Scientist: The target is an XRE family transcriptional regulator from Brevundimonas, or possibly one domain of it: MCEISRMTQTEICEKSTLAKALKDRVGISTSYAHEIAHGQRTPSLRLAVKIEQVLGIAPARWVSPANDTSPASEAA

The starting binder is an antibody Fv, numbered sequentially along each chain: VH: EVQLQQSGPELVKPGASVKISCKTSGYDITKYDMYWVKQSLGKSLEWIGGNNPRKGEITYKQFFKGKATLTVDKSSSTAYMELRSLTSEDSAVYYCARALSRWNPAMGFWGQGTSVTVSS VL: DIVMTQSQKFMSTSVGDRVSVTCKSSQNILRYLAWYQQKPGQSPKALIYSADIRASGVPDHFTGSGSGTDFTLTISNVQSADLAEYFCQQYYSTPGTFGGGTKLEIK

Structure prediction before any mutation:
Amino acid sequence: MCEISRMTQTEICEKSTLAKALKDRVGISTSYAHEIAHGQRTPSLRLAVKIEQVLGIAPARWVSPANDTSPASEAA
Amino acid sequence: EVQLQQSGPELVKPGASVKISCKTSGYDITKYDMYWVKQSLGKSLEWIGGNNPRKGEITYKQFFKGKATLTVDKSSSTAYMELRSLTSEDSAVYYCARALSRWNPAMGFWGQGTSVTVSS
Amino acid sequence: DIVMTQSQKFMSTSVGDRVSVTCKSSQNILRYLAWYQQKPGQSPKALIYSADIRASGVPDHFTGSGSGTDFTLTISNVQSADLAEYFCQQYYSTPGTFGGGTKLEIK
């Protein structure tokens, strides 16, 4: 895991942690997990629901701009 | 490294206002939610409000509407909370806290806290 | 507002023990739960998010579990540095409410 505290390094750690969780916990491919975590692809609604159940990330997170971090109830 | 540096302790009289600053570094203040939390002596943490700079949205817990005002100065990367009409019940430590990530609104990074003491 | 209840305000334990801190929500919050550690004289620090995911740099003797309404923070092989107050927080709906805290004392 990442230890260095620079702005670019911090963002890399956040995306890497998300990608790892998507791969390991949700069970999608390494490439797909990377693309989702970096905002290059949007999960389907079905996948977004599974991600919520496993990782606690609101589905609305994926249908808004990639950098929206609203609480789950606000996003609805 | 993400850092949140809050302004120093405040000793103020009842009826006054105070404006607490939270200077950020190591990230883009326009990309992450900022929350404010109150901790009174011997009590739990209390959510005051949050600022979503992407949407330009500010949300307050009902009790704090009219008491607290949250603002952000993008040019100085500083978030502010103003507390008005202070009473002894407002004496507490106040924290700013940034969302853990763009995907998770848990409070991942905390300022050091600002002590506000309201005394006559 | 969603009420978060930590039924144990104080817990006393010994180095090397296993301790579990519980948190119950007044409604289903799925996995939208975080745990925070506040050591004496310090600001809170995130330990766990999404009920069971450790934040960066958190030792693996902290384990989160649960979903829905019942959540547990487990501290295995307790160390003296674990002397702190532990808070749960739901972030399912606004306002993101906190539990009352559990103070862990080390004998």

Where does it sit?

Colleague: On a largely helical surface, where target L18, L55 and I57 offer hydrophobic side chains, flanked by charged E11, E14, R25 and E52. Heavy-chain CDR-H3 reaches the middle, and the light-chain loops lie along target residues 52 to 58. Nothing here is measured in a lab: the structures and the effect of each mutation are computed.

Scientist: The first step is light-chain Y92N, in CDR-L3. The tyrosine hydrogen-bonds to target S73 through its backbone.

Colleague: It is predicted to bind worse, with no reliable placement on the target. Asparagine has the same backbone groups, so those bonds don't explain the loss.

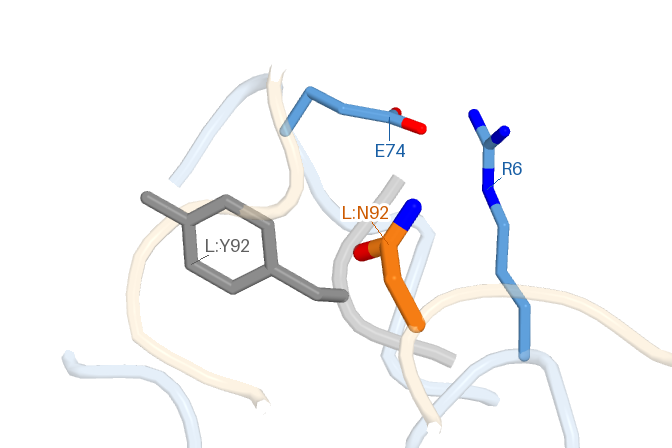
Light-chain Y92N near target R6 and E74, with the old side chain gray, the new one orange and target residues blue. Here and below, any dashes link polar atoms that lie close in one sampled model; the text follows the consensus of the predictions, so the two can differ.

Scientist: Next come heavy-chain G26S and light-chain D52L. The glycine, in CDR-H1, grazes target M7, while the CDR-L2 aspartate forms a salt bridge with target R25.

Colleague: The calculation disfavors the pair and leaves the docking uncertain. Leucine cannot pair with arginine's charge, a plausible cost, though the serine may contribute.

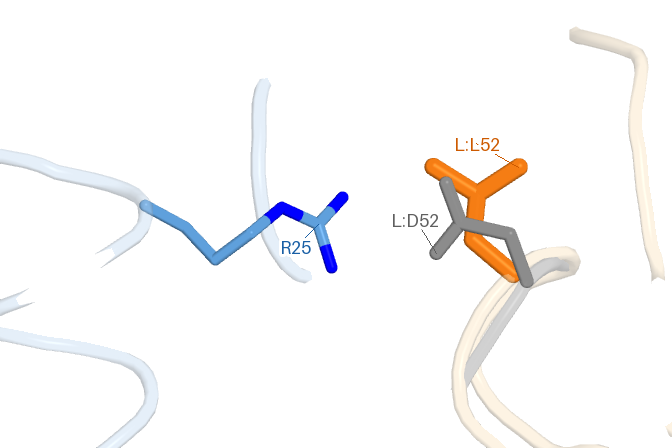
Light-chain D52L beside target R25, overlaid on the earlier pose.

Scientist: What about heavy-chain Y32V with light-chain Y32R? The heavy-chain tyrosine, in CDR-H1, hydrogen-bonds to target E14. The light-chain one, in CDR-L1, lies against target E52, G56, I57, A58 and A72, hydrogen-bonding to E52 and the A58 backbone.

Colleague: That variant is predicted to bind worse, and its contacts are unresolved. Two aromatic faces and their hydroxyls go at once, so either could matter.

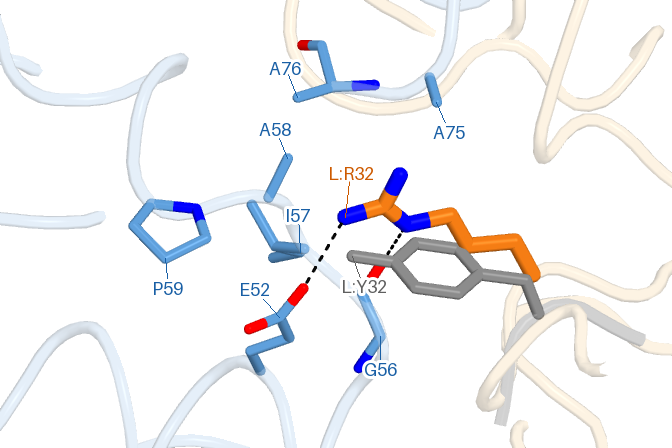
Light-chain Y32R with target E52, G56, I57 and A58.

Scientist: Now heavy-chain D33W and R102Y. D33 hydrogen-bonds to target T69. R102, in CDR-H3, pairs with target E11, rests against N67 and T69, and sits near the like-charged K15.

Colleague: They are disfavored by the calculation, with no trustworthy pose. Two bulky rings may fit poorly where charged side chains made polar contacts.

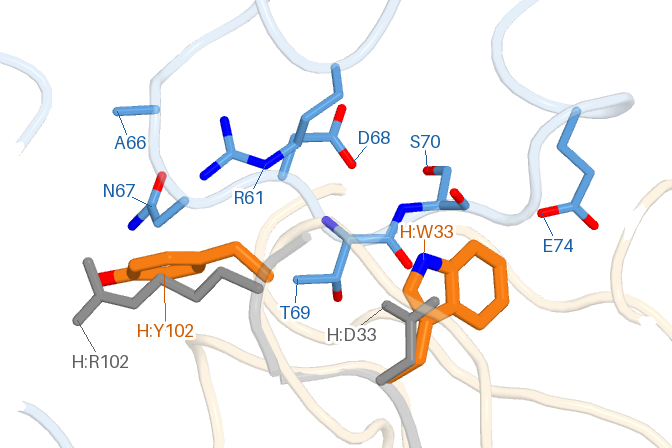
Heavy-chain R102Y and D33W near target N67, D68 and T69, overlaid on the earlier pose.

Scientist: And heavy-chain R102Y with light-chain D52W, replacing the partners of target E11 and R25?

Colleague: Again the design is predicted to bind worse, without a settled position. Both salt bridges become impossible, but their effects can't be separated.

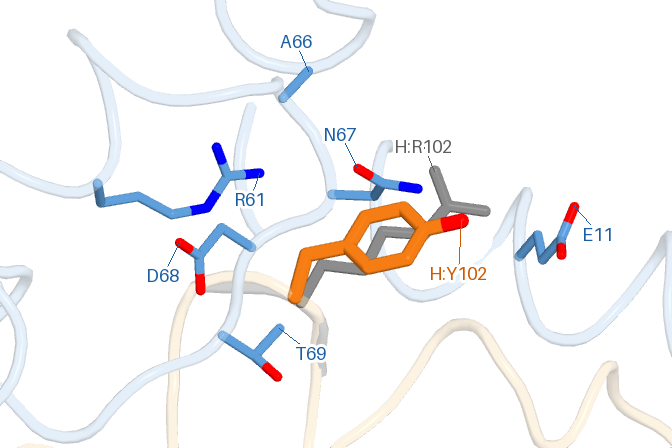
Heavy-chain R102Y near target E11, N67 and T69, overlaid on the earlier pose.

Scientist: Heavy-chain P105A changes a CDR-H3 proline that only brushes target T69.

Colleague: The calculation disfavors it, and the docking is unclear. So faint a contact explains little; proline may instead help hold the loop's shape.

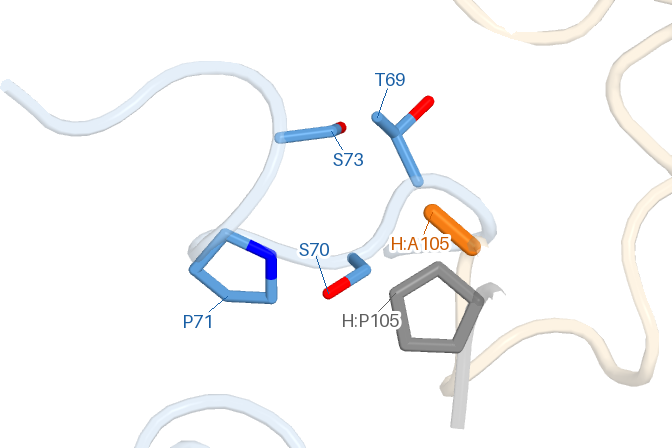
Heavy-chain P105A near target T69, S70 and P71.

Scientist: Then heavy-chain Y32L and light-chain S50N. The tyrosine contacts target E14, and the CDR-L2 serine hydrogen-bonds to the backbone of target L55.

Colleague: Together they are predicted to bind worse, with no dependable pose. Leucine cannot hydrogen-bond to E14, and asparagine may be too long for serine's place.

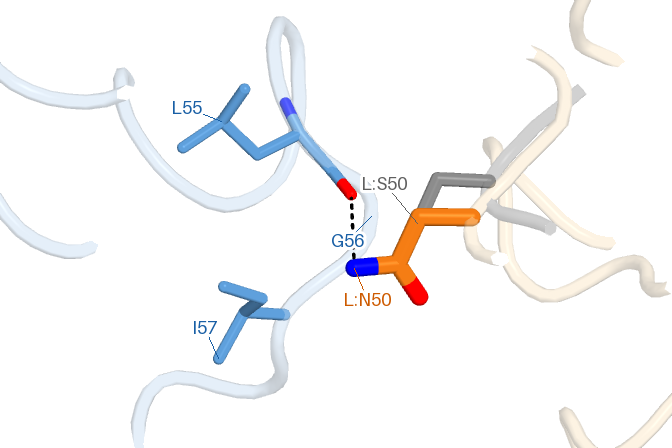
Light-chain S50N beside target L55, G56 and I57.

Scientist: The baseline is still the starting design. What does heavy-chain N104F do? That CDR-H3 asparagine has no consistent contact with the target.

Colleague: It is predicted to bind far better and becomes the baseline. The phenylalanine settles against target L18, L55 and I57. It probably buries a hydrophobic patch that the small, polar asparagine left unused.

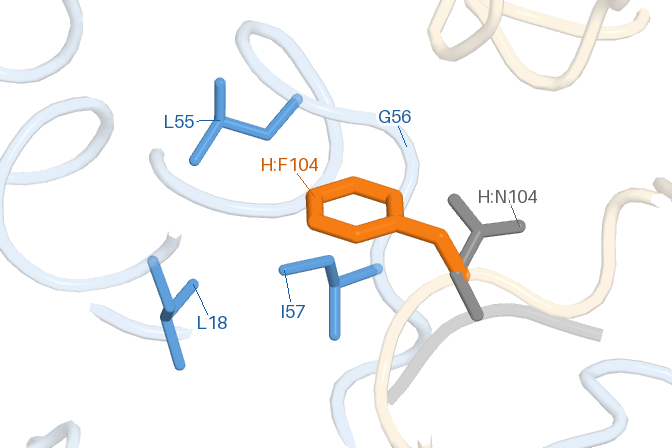
Heavy-chain N104F with target L18, L55, G56 and I57.

Scientist: On that baseline, take light-chain Y32R and I53A. The tyrosine still covers target E52, G56 and I57 and bonds to E52 and A58. The CDR-L2 isoleucine skims target R25 and L55.

Colleague: The calculation strongly disfavors them, and no pose is convincing. Arginine might seem suited to E52, but this stretch probably prefers a flat ring. Light-chain Y32R never appears alone, though, so that remains an inference.

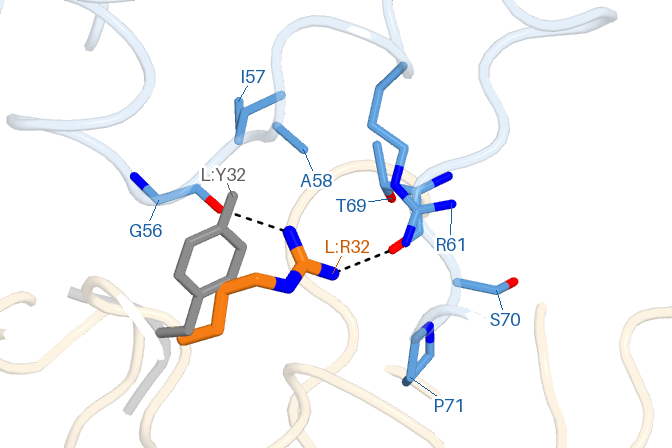
Light-chain Y32R near target G56, I57, A58 and R61.

Scientist: How about heavy-chain R102P with light-chain Y32F, at that same tyrosine? In this baseline, R102 lies near target K15 and hydrogen-bonds through its backbone to target R61.

Colleague: This pair is predicted to bind better, and both carry forward. The pose shifts. Proline retains the backbone bond to R61, while phenylalanine lies against target E52, G56, I57 and A58 without tyrosine's hydrogen bonds. Removing repulsion with K15 or stiffening the loop may help, and the ring appears sufficient without its hydroxyl. Neither mutation can take sole credit.

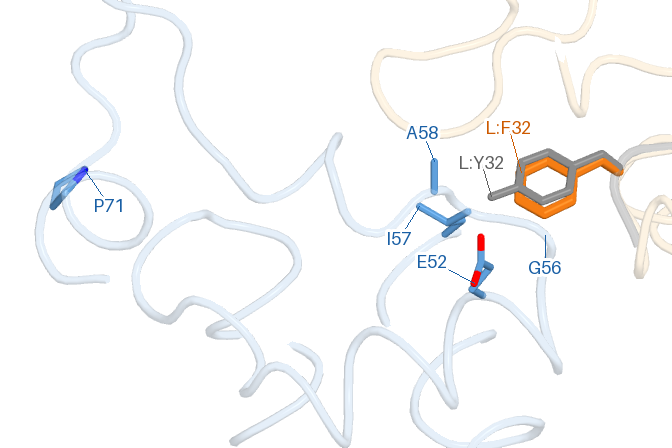
Light-chain Y32F with target E52, G56, I57 and A58.

Scientist: Next is heavy-chain F104A, where the ring now touches target L18 and I57.

Colleague: It is predicted to bind far worse, with no reliable docking. This single mutation isolates the side chain's importance: a methyl group is presumably too small to cover the patch.

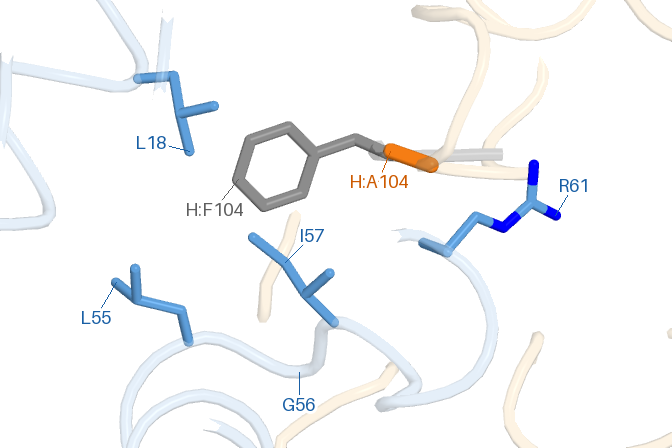
Heavy-chain F104A near target L18, L55 and I57, overlaid on the earlier pose.

Scientist: What of heavy-chain K55F and light-chain I53L? The CDR-H2 lysine rests on target P65, and the isoleucine lightly contacts target R25 and L55.

Colleague: The calculation favors them, so both join the baseline. The phenylalanine only grazes target E74, and the leucine only grazes R25. These marginal contacts don't account for the gain.

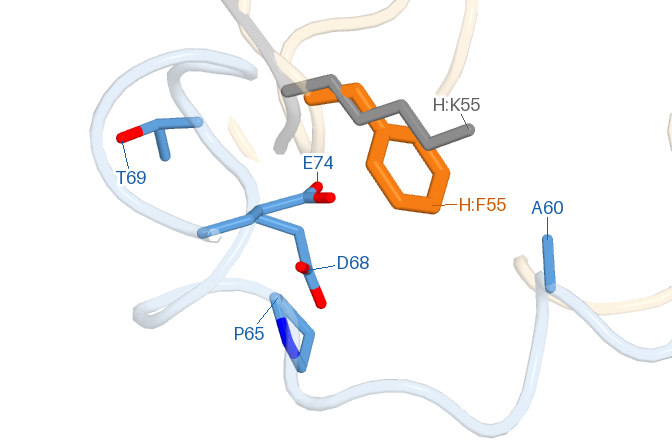
Heavy-chain K55F near target P65, D68 and E74.

Scientist: Now heavy-chain Y32F and F104P. The tyrosine presses against and hydrogen-bonds to target E14, and F104 sits on target L55 and I57.

Colleague: That design is predicted to bind far worse, and its placement is uncertain. Proline lacks phenylalanine's reach and constrains the backbone, which could be explanation enough. The lost hydroxyl's share is unknown.

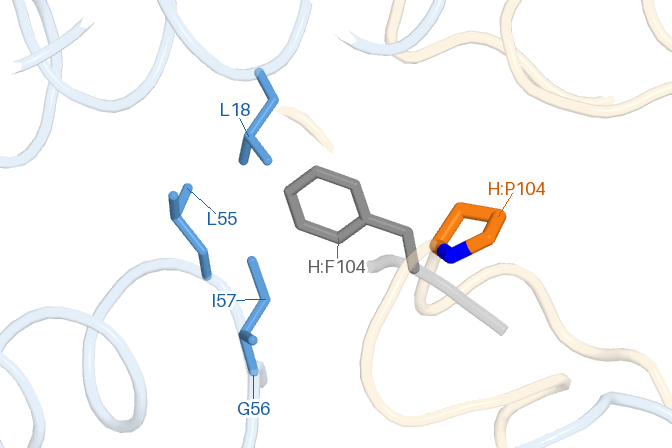
Heavy-chain F104P with target L18, L55 and I57.

Scientist: Consider heavy-chain S101N with light-chain L53W. The CDR-H3 serine lies against target E14, and the leucine just reaches target R25.

Colleague: The pair is disfavored by the calculation. Asparagine still touches E14, and tryptophan finds target T17 and A21. But heavy-chain Y32 loses its packing against E14, heavy-chain R98 its salt bridge to E14, and heavy-chain F104 its contact with L55. The larger side chains may push more valuable contacts apart.

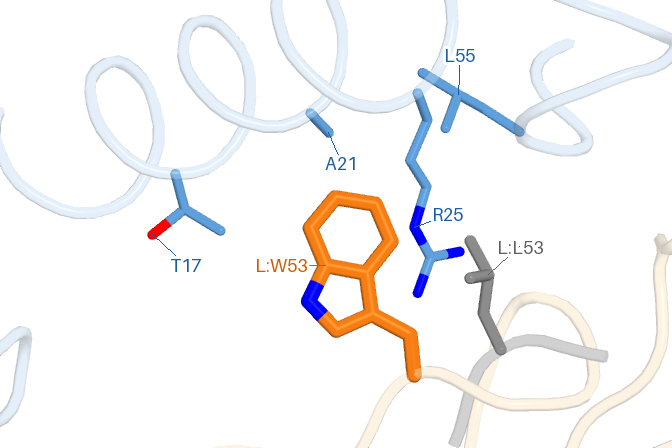
Light-chain L53W with target T17, A21, R25 and L55.

Scientist: Light-chain R31W alters CDR-L1. The arginine leans on target V54 and hydrogen-bonds to its backbone, close to the like-charged target R25.

Colleague: It is predicted to bind far worse, with no credible pose. Arginine's flexible reach to V54 probably outweighs any repulsion from R25, and a rigid indole may not fit there.

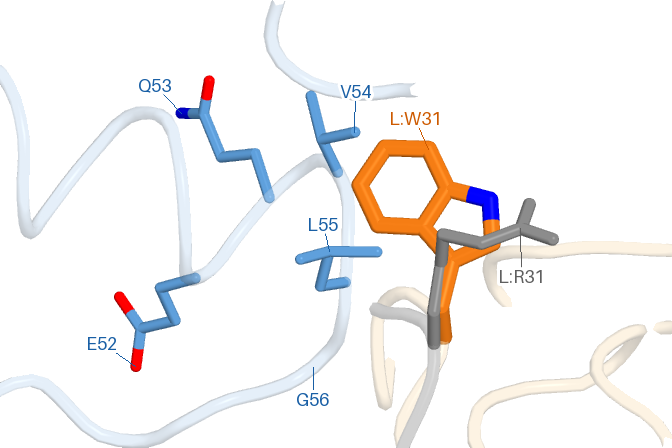
Light-chain R31W near target Q53, V54 and L55, overlaid on the earlier pose.

Scientist: And heavy-chain F55D with F104N? F55 brushes target E74, while F104 covers target L55 and I57.

Colleague: The calculation strongly disfavors this, leaving the contacts undefined. Restoring asparagine likely gives up the hydrophobic packing, and aspartate near E74 could add repulsion.

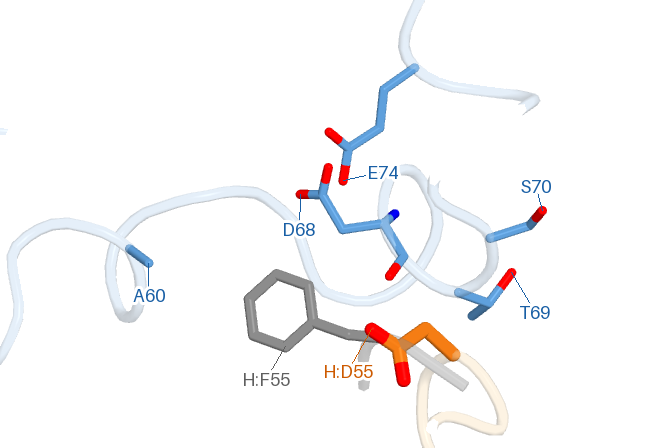
Heavy-chain F55D near target D68 and E74, overlaid on the earlier pose.

Scientist: Then heavy-chain R54E and W103F. The CDR-H2 arginine hydrogen-bonds to the backbone of target V63 and rests on P65. The CDR-H3 tryptophan spans target E14, K15, L18, I57 and W62.

Colleague: They are predicted to bind far worse, and the pose moves. Glutamate loses the V63 bond and hardly reaches P65. The smaller ring keeps L18, I57 and W62 and gains R61, but leaves E14 and K15, while heavy-chain F104 slips off L55. Either mutation could be responsible.

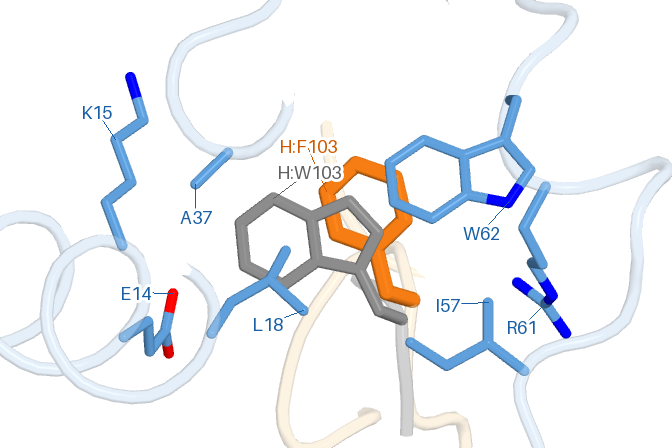
Heavy-chain W103F with target E14, K15, L18, I57, R61 and W62.

Scientist: Which design comes out best overall?

Colleague: The one with heavy-chain K55F, R102P and N104F and light-chain Y32F and I53L. It is predicted to bind far better than the start, with a confidently modelled interface: VH: EVQLQQSGPELVKPGASVKISCKTSGYDITKYDMYWVKQSLGKSLEWIGGNNPRFGEITYKQFFKGKATLTVDKSSSTAYMELRSLTSEDSAVYYCARALSPWFPAMGFWGQGTSVTVSS VL: DIVMTQSQKFMSTSVGDRVSVTCKSSQNILRFLAWYQQKPGQSPKALIYSADLRASGVPDHFTGSGSGTDFTLTISNVQSADLAEYFCQQYYSTPGTFGGGTKLEIK

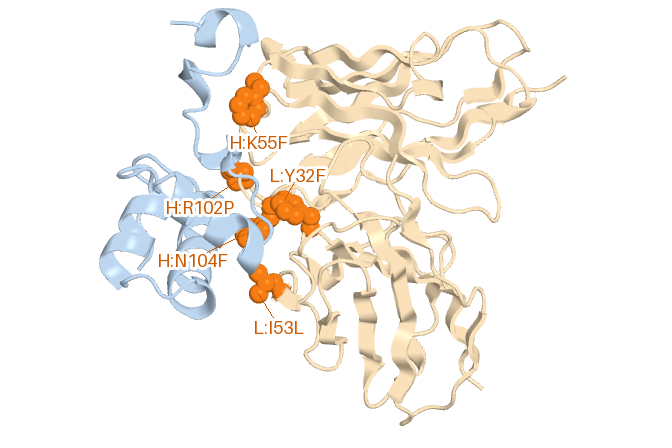
The final complex, with the target pale blue, the binder pale orange and side chains that differ from the start as orange spheres.

Scientist: So what does this target want from a binder?

Colleague: The predictions favor large aromatics over target L18, L55 and I57. Heavy-chain F104 has the clearest support, with heavy-chain W103 beside it and a light-chain ring at position 32 along target G56 to A58.

Around that core, they favor keeping light-chain R31 against target V54 and proline at heavy-chain 105. The best design also has heavy-chain Y32 and R98 meeting target E14, heavy-chain R54 at the V63 backbone, light-chain D52 paired with R25, and a small light-chain S50 at the L55 backbone. Heavy-chain P102 removes a positive charge near K15. Support for these is less direct, since none is mutated alone.

The calculation disfavors small or polar residues at heavy-chain 104, tryptophan at light-chain 31, and combinations that remove salt bridges or add bulk at the rim at the expense of central contacts.